The most distinctive residue at this site is a helical leucine, which joins nearby glycines to form an uncharged patch on a surface otherwise rich in acidic side chains. The target is a DUF4358 domain-containing protein from Clostridium, possibly just one domain of it, and the binder is a helical miniprotein of 66 residues.

Target sequence: MFTMSGCTKSYKNITTDEISNNILHEDENLQKSDKKMLKRLYGLNSSDYEEVSLYISKSTMEVNEVLIVKVKDKNQIESIECAMEQRVSNQLNNFGGYAPEQTKIIEDYELIARGKFVFLCIGENAENNKQIFIESIKV

Starting binder: SEEERRRLRRMAREFRKEMFRRLRPLKPFAERNRLVKEMKRRFRKARNRRELEREMAKARREALGQ

The two are predicted to dock like this:
């Protein structure tokens, strides 16, 4: 019997694509990216996880981005959070000093882990998208 | 515990995001980015909530003059 913590929240058995669809209804300028882009931008291999959905802006002048990862094991969460923070740092370096509006958007990113899900959103709607993510996985 | 460690990471991240917002009208990007990176390094050393809250209060005073 598994009794670690003794306090376990229930989360939906929902796919990262389903969660993404709830968010994309609110942000039409994103497009789904593949495992090659995930490795390039985050240093993550999609095969290490149960599910991964990455959406990035269609325009290189926009910084909107969503990454949702469903891990196989909760011990994977910390490394994903680190990769997500590194991605944010890279984007700050790319836009900082030149693009104050994009820089503000990147600075106001949302990164949160709940259950077996890890969520990153960069975008003007990041806080709202975080709430959509939370509601999508809540029982 | 692992759950407590995750909680501390979240607290530290939210504080650094708040600091970006508060420093934005006060400091150019290069300076606020440098300050927030230093905060991240210092907050990683905190072993519990009390230590983290002490470091955050200290960082707020140093960055905002409070």
């Amino acid at each position: 019997m598994f009794t670690m913590s003794g306090c376990t929240k229930s989360y939906k058995n929902i796919t990262t694509d389903e969660i993404s669809n709830n968010i994309l209804h609110e942000d039409e300028n994103l497009q789904k990216s593949d495992k090659k882009m995930l490795k390039r931008l985050y240093g993550l291999n999609s095969s290490d996880y149960e599910e991964v959905s990455l959406y990035i802006s269609k325009s290189t002048m926009e910084v909107n981005e969503v990454l949702i990862v469903k891990v196989k094991d909760k011990n994977q969460i910390e490394s994903i959070e680190c990769a997500m923070e590194q991605r944010v740092s890279n984007q700050l370096n790319n836009f900082g000093g030149y693009a104050p509006e994009q820089t503000k958007i990147i600075e106001d990113y949302e990164l949160i882990a709940r259950g077996k899900f890890v969520f990153l959103c960069i975008g003007e709607n990041a806080e709202n998208n975080k709430q959509i993510f939370i509601e999508s996985i809540k029982v | 515990s692992e759950e407590e460690r995750r909680r501390l990471r979240r607290m530290a991240r939210e504080f650094r995001k708040e600091m970006f917002r508060r420093l934005r009208p006060l400091k150019p990007f290069a300076e606020r980015n440098r300050l927030v990176k230093e905060m991240k390094r210092r907050f990683r050393k905190a072993r519990n909530r009390r230590e983290l809250e002490r470091e955050m209060a200290k960082a707020r005073r140093e960055a905002l003059g409070q």

Every structure and outcome here comes from computation, with no affinity ever measured.

In the starting model, binder helix 1 presents Arg5, Arg9, Arg13, Arg16, Lys17 and Arg24 to the target's acids, and helix 2 adds Arg32 and Lys40. Binder Phe20 and Phe29 rest against that leucine, target Leu92. Below, residues numbered up to 66 are the binder's and higher numbers are the target's. Each step is made on, and compared with, the working design, meaning the best one so far.

## Step 1: positions 20, 29, 61

After Phe20Tyr/Phe29Tyr/Arg61Leu, predicted binding is better than that of the starting design. Tyr20 keeps the old ring's contacts with target Leu92 and Glu107. Tyr29 still lies against Leu92, Gly96 and Thr103, and now also reaches Gly97 and hydrogen-bonds to the Leu92 backbone. Position 61, in helix 3, has no lasting target contact either way. No single change can take the credit, and all three carry forward.

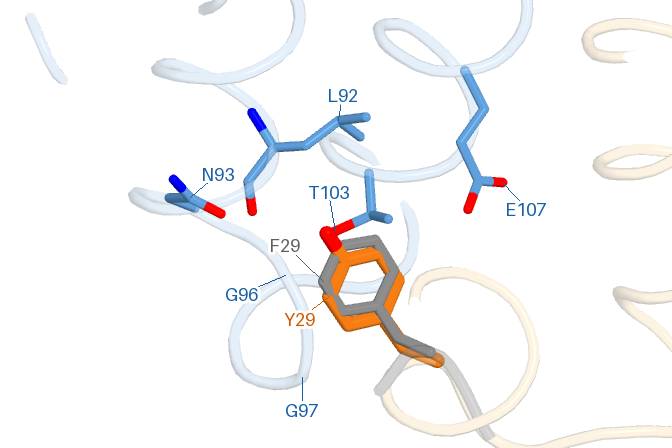
Phe29Tyr, with the old side chain gray, the new one orange, and target residues including Leu92, Gly96 and Gly97 blue. Throughout, dashed lines are the polar contacts of just the one model drawn; the text follows the consensus of the predictions, so the two can differ.

## Step 2: positions 20, 24, 32

Introduced into the working design, Tyr20Asn/Arg24Asn/Arg32Tyr is a large predicted setback. The variant cannot be placed reliably on the target. It gives up the ring against Leu92, the salt bridges from Arg24 to Glu107 and Asp108, and the pairing of Arg32 with Glu107. Short, neutral asparagines probably replace neither bulk nor charge, and the changes are dropped.

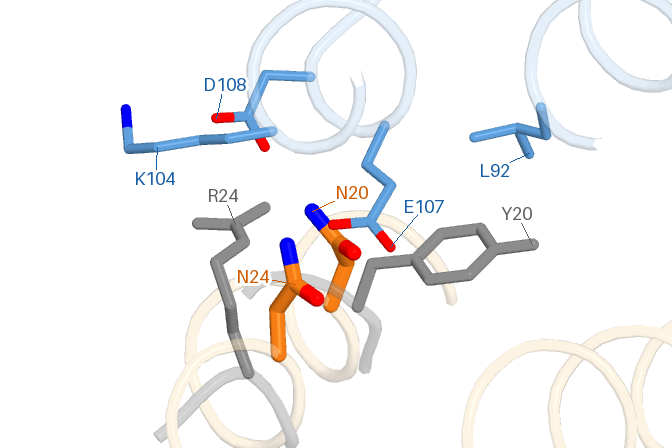
Arg24Asn and Tyr20Asn overlaid on the earlier pose, near target Leu92, Glu107 and Asp108.

## Step 3: positions 20, 29, 40

For Tyr20Glu/Tyr29Arg/Lys40Met, the computed verdict is a badly impaired binder. No dependable complex emerges. Both rings around target Leu92 become charged side chains, which likely suit a nonpolar patch poorly, and Glu20 may also repel Glu107. Met40 cannot keep the lysine's salt bridge to Glu85. The working design stands.

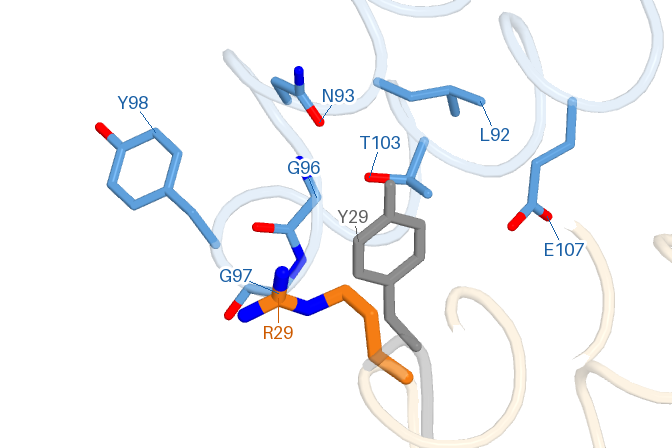
Tyr29Arg overlaid on the earlier pose, near target Leu92, Gly96 and Thr103.

## Step 4: positions 17, 21

The computation for Lys17Tyr/Arg21Lys gives much weaker binding, so neither change stays. In the working design, Lys17 in helix 1 lies against target Tyr109, hydrogen-bonds to its backbone and pairs with Glu110, whereas Arg21 only grazes Asp108. Losing the lysine is therefore the likelier cause, though the variant's geometry is too uncertain to confirm it.

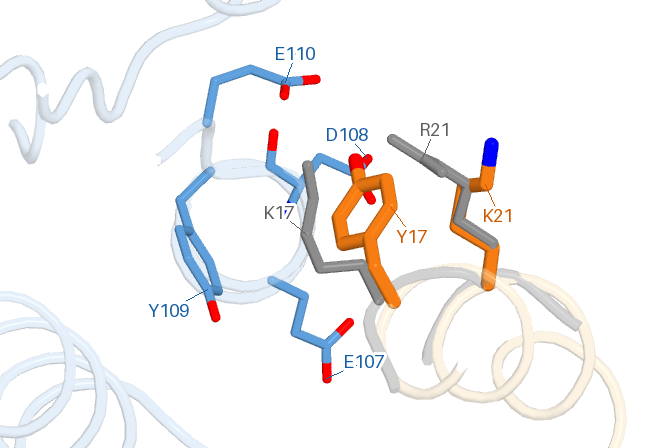
Lys17Tyr and Arg21Lys overlaid on the earlier pose, near target Asp108, Tyr109 and Glu110.

## Step 5: positions 13, 17, 20

The Arg13Phe/Lys17His/Tyr20Phe variant is expected to bind far more weakly than the working design. It finds no convincing placement and is discarded. Arg13 normally pairs with target Glu85, lies along Tyr109 and Leu111, and hydrogen-bonds to the Leu111 backbone. Phenylalanine can do none of that polar work, and histidine is shorter than lysine and mostly neutral. Phe20 was accommodated at the start, so suspicion falls on positions 13 and 17.

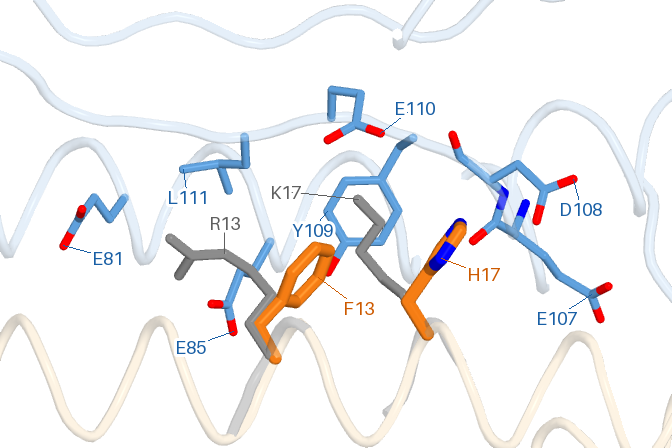
Arg13Phe and Lys17His overlaid on the earlier pose, near target Glu85, Tyr109, Glu110 and Leu111.

## Step 6: positions 2, 29, 66

With Glu2Ala/Tyr29Phe/Gln66Glu, modelled binding is better than that of the working design. Phe29 loses the backbone hydrogen bond and the Gly97 contact but still covers Leu92, Gly96 and Thr103, suggesting that the hydroxyl is dispensable. Positions 2 and 66 have no persistent target contact before or after. Elsewhere, binder Arg9 stops leaning on Glu78 and pairs with Glu85. These contacts do not clearly explain the gain. All three changes are kept.

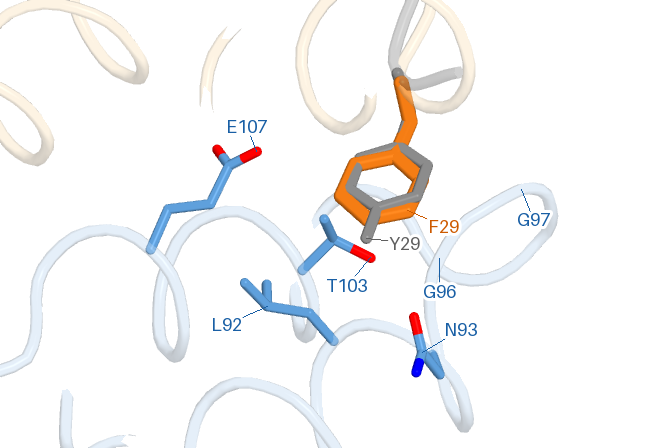
Tyr29Phe beside target Leu92, Gly96, Gly97 and Thr103.

## Step 7: positions 4, 29, 32

In this binder, Glu4Gln/Phe29Tyr/Arg32Tyr is a major setback for predicted binding and is not adopted. The bound arrangement becomes uncertain. Glu4 had no regular target partner, and Tyr29 was tolerated earlier, so the lost salt bridge between Arg32 and target Glu107 is the leading suspect.

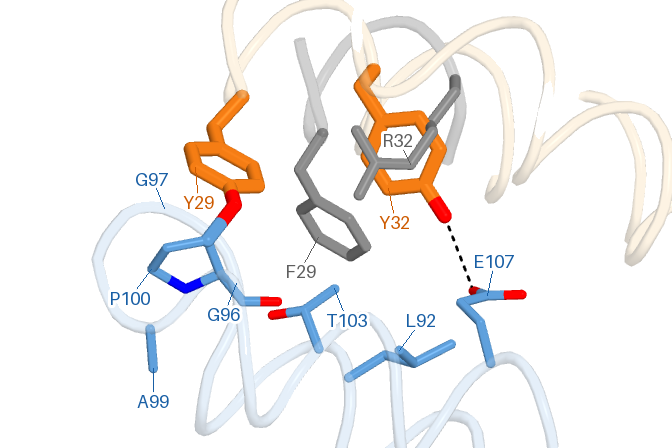
Phe29Tyr and Arg32Tyr beside target Leu92, Pro100, Thr103 and Glu107.

## Step 8: positions 7, 29, 32

The modelled verdict on Arg7Leu/Phe29Tyr/Arg32Tyr is a severely impaired binder, which is set aside. Again there is no trustworthy pose. Arg7 makes no sustained target contact, so the repeated result points toward the shared changes in helix 2, without separating them.

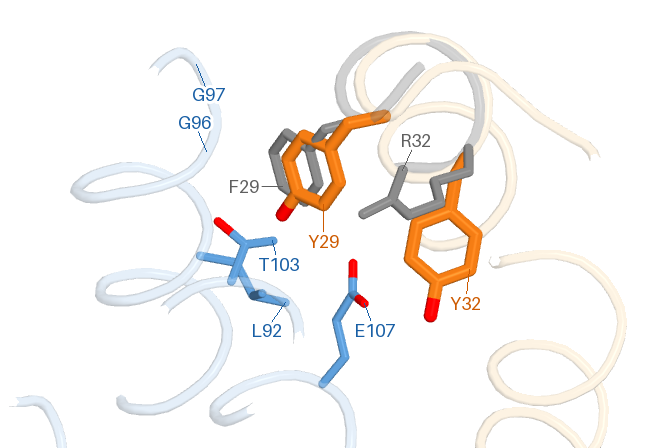
Phe29Tyr and Arg32Tyr beside target Leu92, Gly96, Thr103 and Glu107.

## Step 9: positions 5, 17, 29

For Arg5Phe/Lys17Gln/Phe29Tyr, computed binding is far weaker, and the working design stays. Arg5 only brushes target Glu78 at this stage, while Lys17 is closely engaged with Tyr109 and Glu110. Glutamine can donate a hydrogen bond but has no charge to offer Glu110. That may matter, although the variant yields no reliable structure to check.

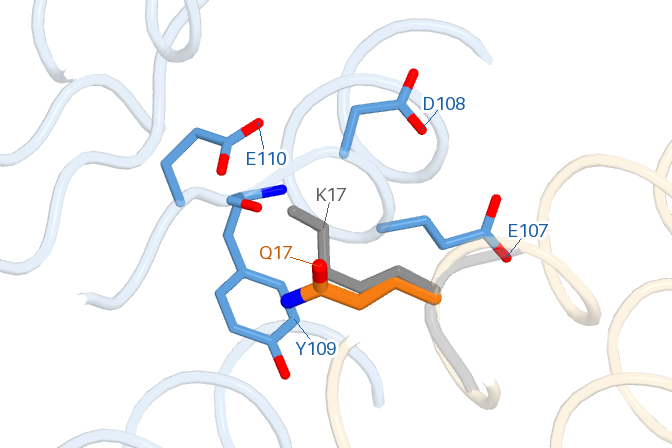
Lys17Gln overlaid on the earlier pose, near target Tyr109 and Glu110.

## Step 10: positions 6, 9, 13

Arg6Ile/Arg9Lys/Arg13His is expected to bind much more weakly than the working design, and is rejected. Its position on the target is unresolved. Arg6 had only glancing contacts, and Lys9 retains the charge that paired with Glu85. The most plausible culprit is His13, probably too short to span Glu85 and the Leu111 backbone as arginine does.

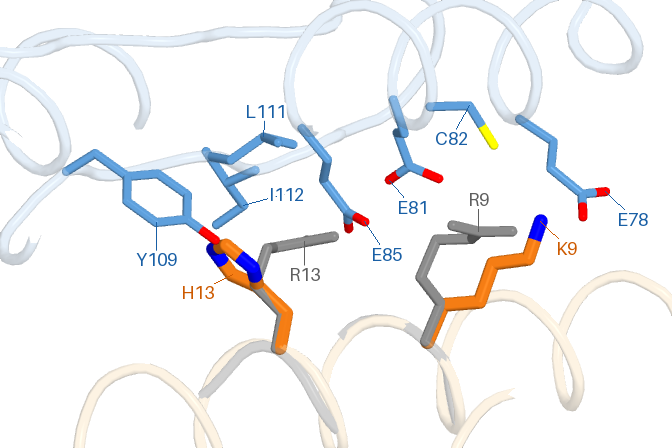
Arg13His and Arg9Lys overlaid on the earlier pose, near target Glu81, Glu85 and Leu111.

## Step 11: positions 14, 20, 29

After Glu14Tyr/Tyr20Lys/Phe29Val, predicted binding is far worse than that of the working design, with no credible pose. Removing Glu14 should ease repulsion from target Glu110. Any such benefit seems outweighed around Leu92, where lysine and the small valine offer much less nonpolar surface than the rings did. Nothing carries forward.

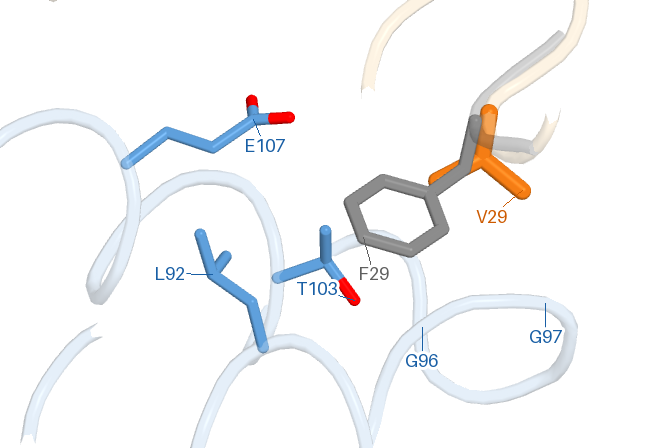
Phe29Val overlaid on the earlier pose, near target Leu92, Gly96 and Thr103.

## Step 12: positions 7, 32

Introducing Arg7Leu/Arg32Tyr is a large setback for computed binding, and the pair is dropped. The complex is poorly defined even with Phe29 intact, so the loss in step 8 does not require Tyr29. This strengthens the case for the salt bridge from Arg32 to target Glu107. Both changes also remove positive charge, however, which could reduce general attraction to this acidic surface.

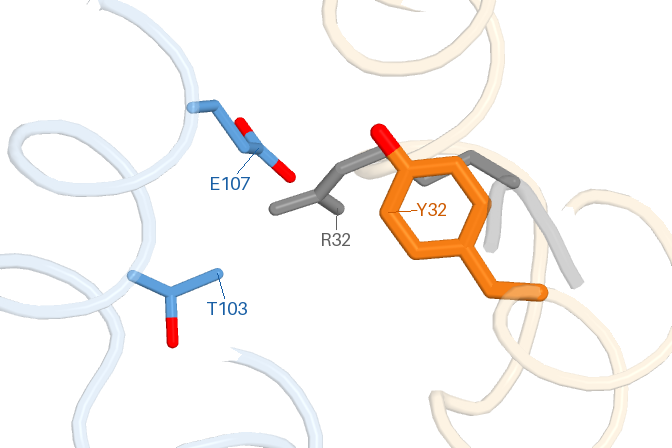
Arg32Tyr beside target Thr103 and Glu107.

## Step 13: positions 9, 33

For Arg9Met/Asn33His, the predicted verdict is an improved binder. Met9 trades the salt bridge with target Glu85 for packing against Glu78, and binder Arg6 now settles against Glu78 too. In helix 2, Asn33 scarcely reached Leu92 and Asn93, whereas His33 rests on Leu92 and hydrogen-bonds to Asn93.

Glu85 still has binder Arg13, Arg16 and Lys40 as partners, which may make Arg9 expendable. Histidine's polar ring also seems well matched to a leucine beside an asparagine. Either change could supply the gain, and both join the working design.

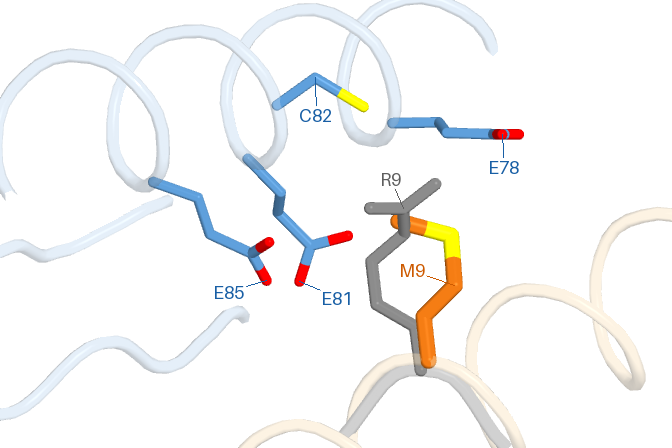
Arg9Met beside target Glu78, Glu81, Cys82 and Glu85.

## Step 14: positions 10, 17

The calculation for Arg10Gln/Lys17Leu predicts much weaker binding, so both are discarded. No clear binding mode remains. Arg10 had no stable target contact, which again implicates Lys17. Leucine might mimic its hydrocarbon stretch against Tyr109, but lacks the amino group needed for the backbone hydrogen bond and the Glu110 salt bridge.

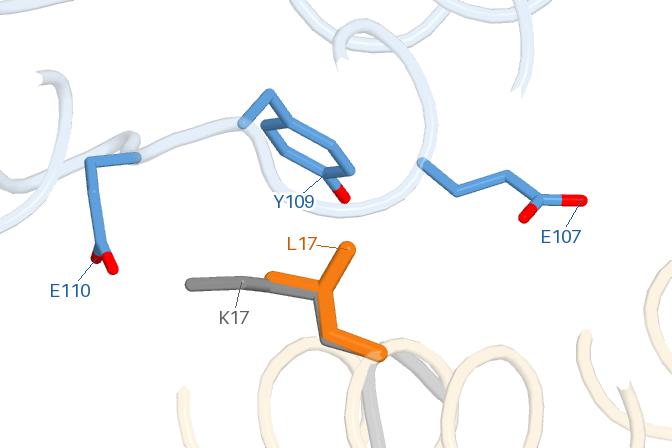
Lys17Leu overlaid on the earlier pose, near target Tyr109 and Glu110.

## Step 15: positions 24, 32

The Arg24Gln/Arg32His variant is expected to bind far less well than the working design and is not kept. Its placement is doubtful. Replacing Arg24 removes a like charge near target Lys104, but together the changes strip Glu107 and Asp108 of their salt-bridge partners. Polarity alone appears to be a poor substitute for arginine's charge and reach.

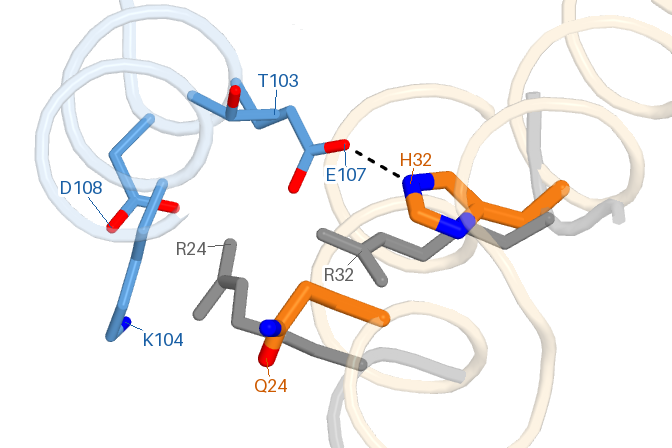
Arg24Gln and Arg32His beside target Lys104, Glu107 and Asp108.

## Step 16: positions 17, 20

With Lys17Arg/Tyr20Arg, modelled binding is far worse, and the working design is unchanged. Although net positive charge rises, no reliable complex forms, so charge alone is apparently insufficient. Arginine's broad tip may fit poorly at target Tyr109, or losing the ring against Leu92 may account for everything. This pair cannot distinguish the two.

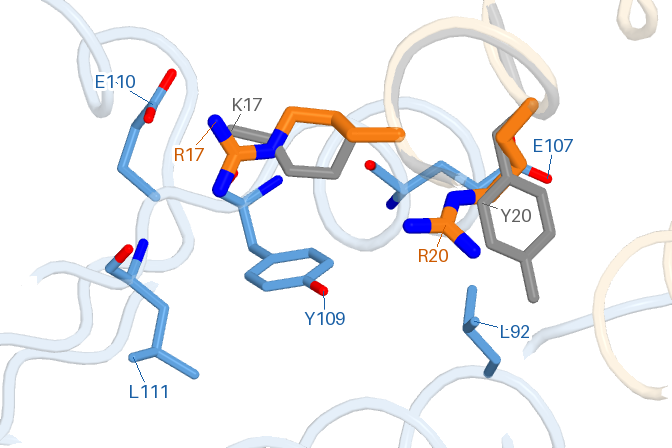
Lys17Arg and Tyr20Arg overlaid on the earlier pose, near target Leu92, Glu107, Tyr109 and Glu110.

## Step 17: positions 16, 17, 24

Placed in this binder, Arg16Glu/Lys17Gly/Arg24Phe is a severe predicted setback and goes no further. The model cannot settle on a pose. Glu16 would confront target Glu85 with a like charge, Gly17 deletes an engaged side chain and may loosen helix 1, and Phe24 cannot pair with Glu107 or Asp108. Any of these could contribute.

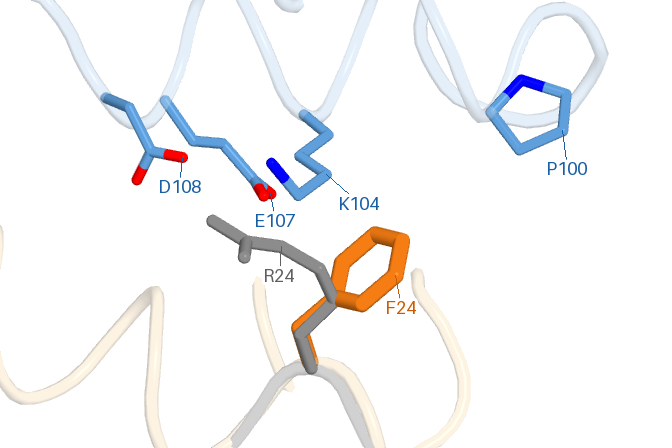
Arg24Phe overlaid on the earlier pose, near target Lys104, Glu107 and Asp108.

## Step 18: positions 9, 32, 44

The computed verdict on Met9Arg/Arg32Tyr/Arg44Ala is an impaired binder, though less drastically so than in the earlier losses. Arg9 keeps methionine's contact with target Glu78 and adds a salt bridge to Glu81. Tyr32 replaces its predecessor's salt bridge with a hydrogen bond and packing against Glu107, and Phe29 now reaches Gly97. Position 44 has no consistent target contact in either form.

Tyrosine can thus fit at position 32 in this background, but its neutral contact may be worth less than an ion pair. The other changes could share the blame, and none is retained.

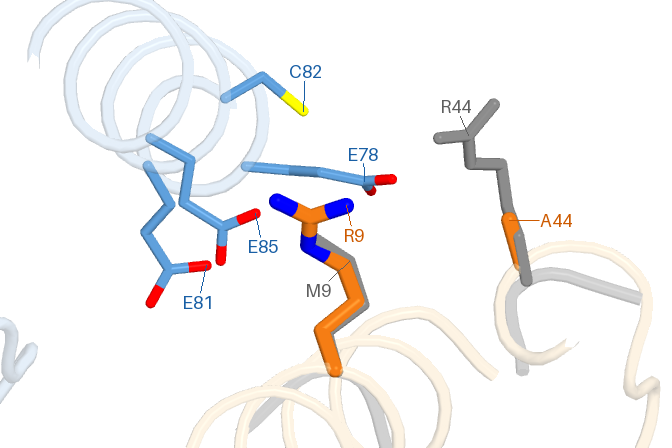
Met9Arg and Arg44Ala, shown with target Glu78, Glu81 and Glu85.

## What the predictions favor

The best design overall comes from step 13, and its predicted binding is far better than the starting binder's, with a confidently modelled interface. Its net changes are Glu2Ala/Arg9Met/Phe20Tyr/Asn33His/Arg61Leu/Gln66Glu.

Final binder: SAEERRRLMRMAREFRKEMYRRLRPLKPFAERHRLVKEMKRRFRKARNRRELEREMAKARLEALGE

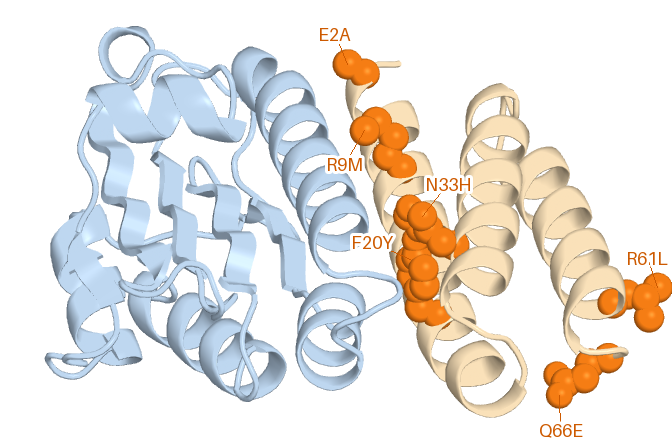
The final complex, with the target pale blue, the binder pale orange, and side chains that differ from the start as orange spheres.

The predictions favor long, positive side chains in specific places. Binder Arg13 and Lys17 look central, since each combines charge pairing, packing and backbone hydrogen bonding around target Tyr109 to Leu111. Arg24 and Arg32 serve the acidic patch at Glu107 and Asp108, while Arg16 and Lys40 meet Glu85, and Arg5 meets Glu78.

Around target Leu92 they favor rings: tyrosine or phenylalanine at binder positions 20 and 29, with Tyr20 and Phe29 in the best design. His33 extends that cluster to Asn93, and is favored together with Met9 against Glu78.

They argue against replacing Arg13 or Lys17, neutralizing positions 24 and 32, or putting small or charged residues at 20 and 29. Every step combines changes, so these position-by-position preferences remain inferences, best supported by the repeated losses when Lys17 or Arg32 is replaced.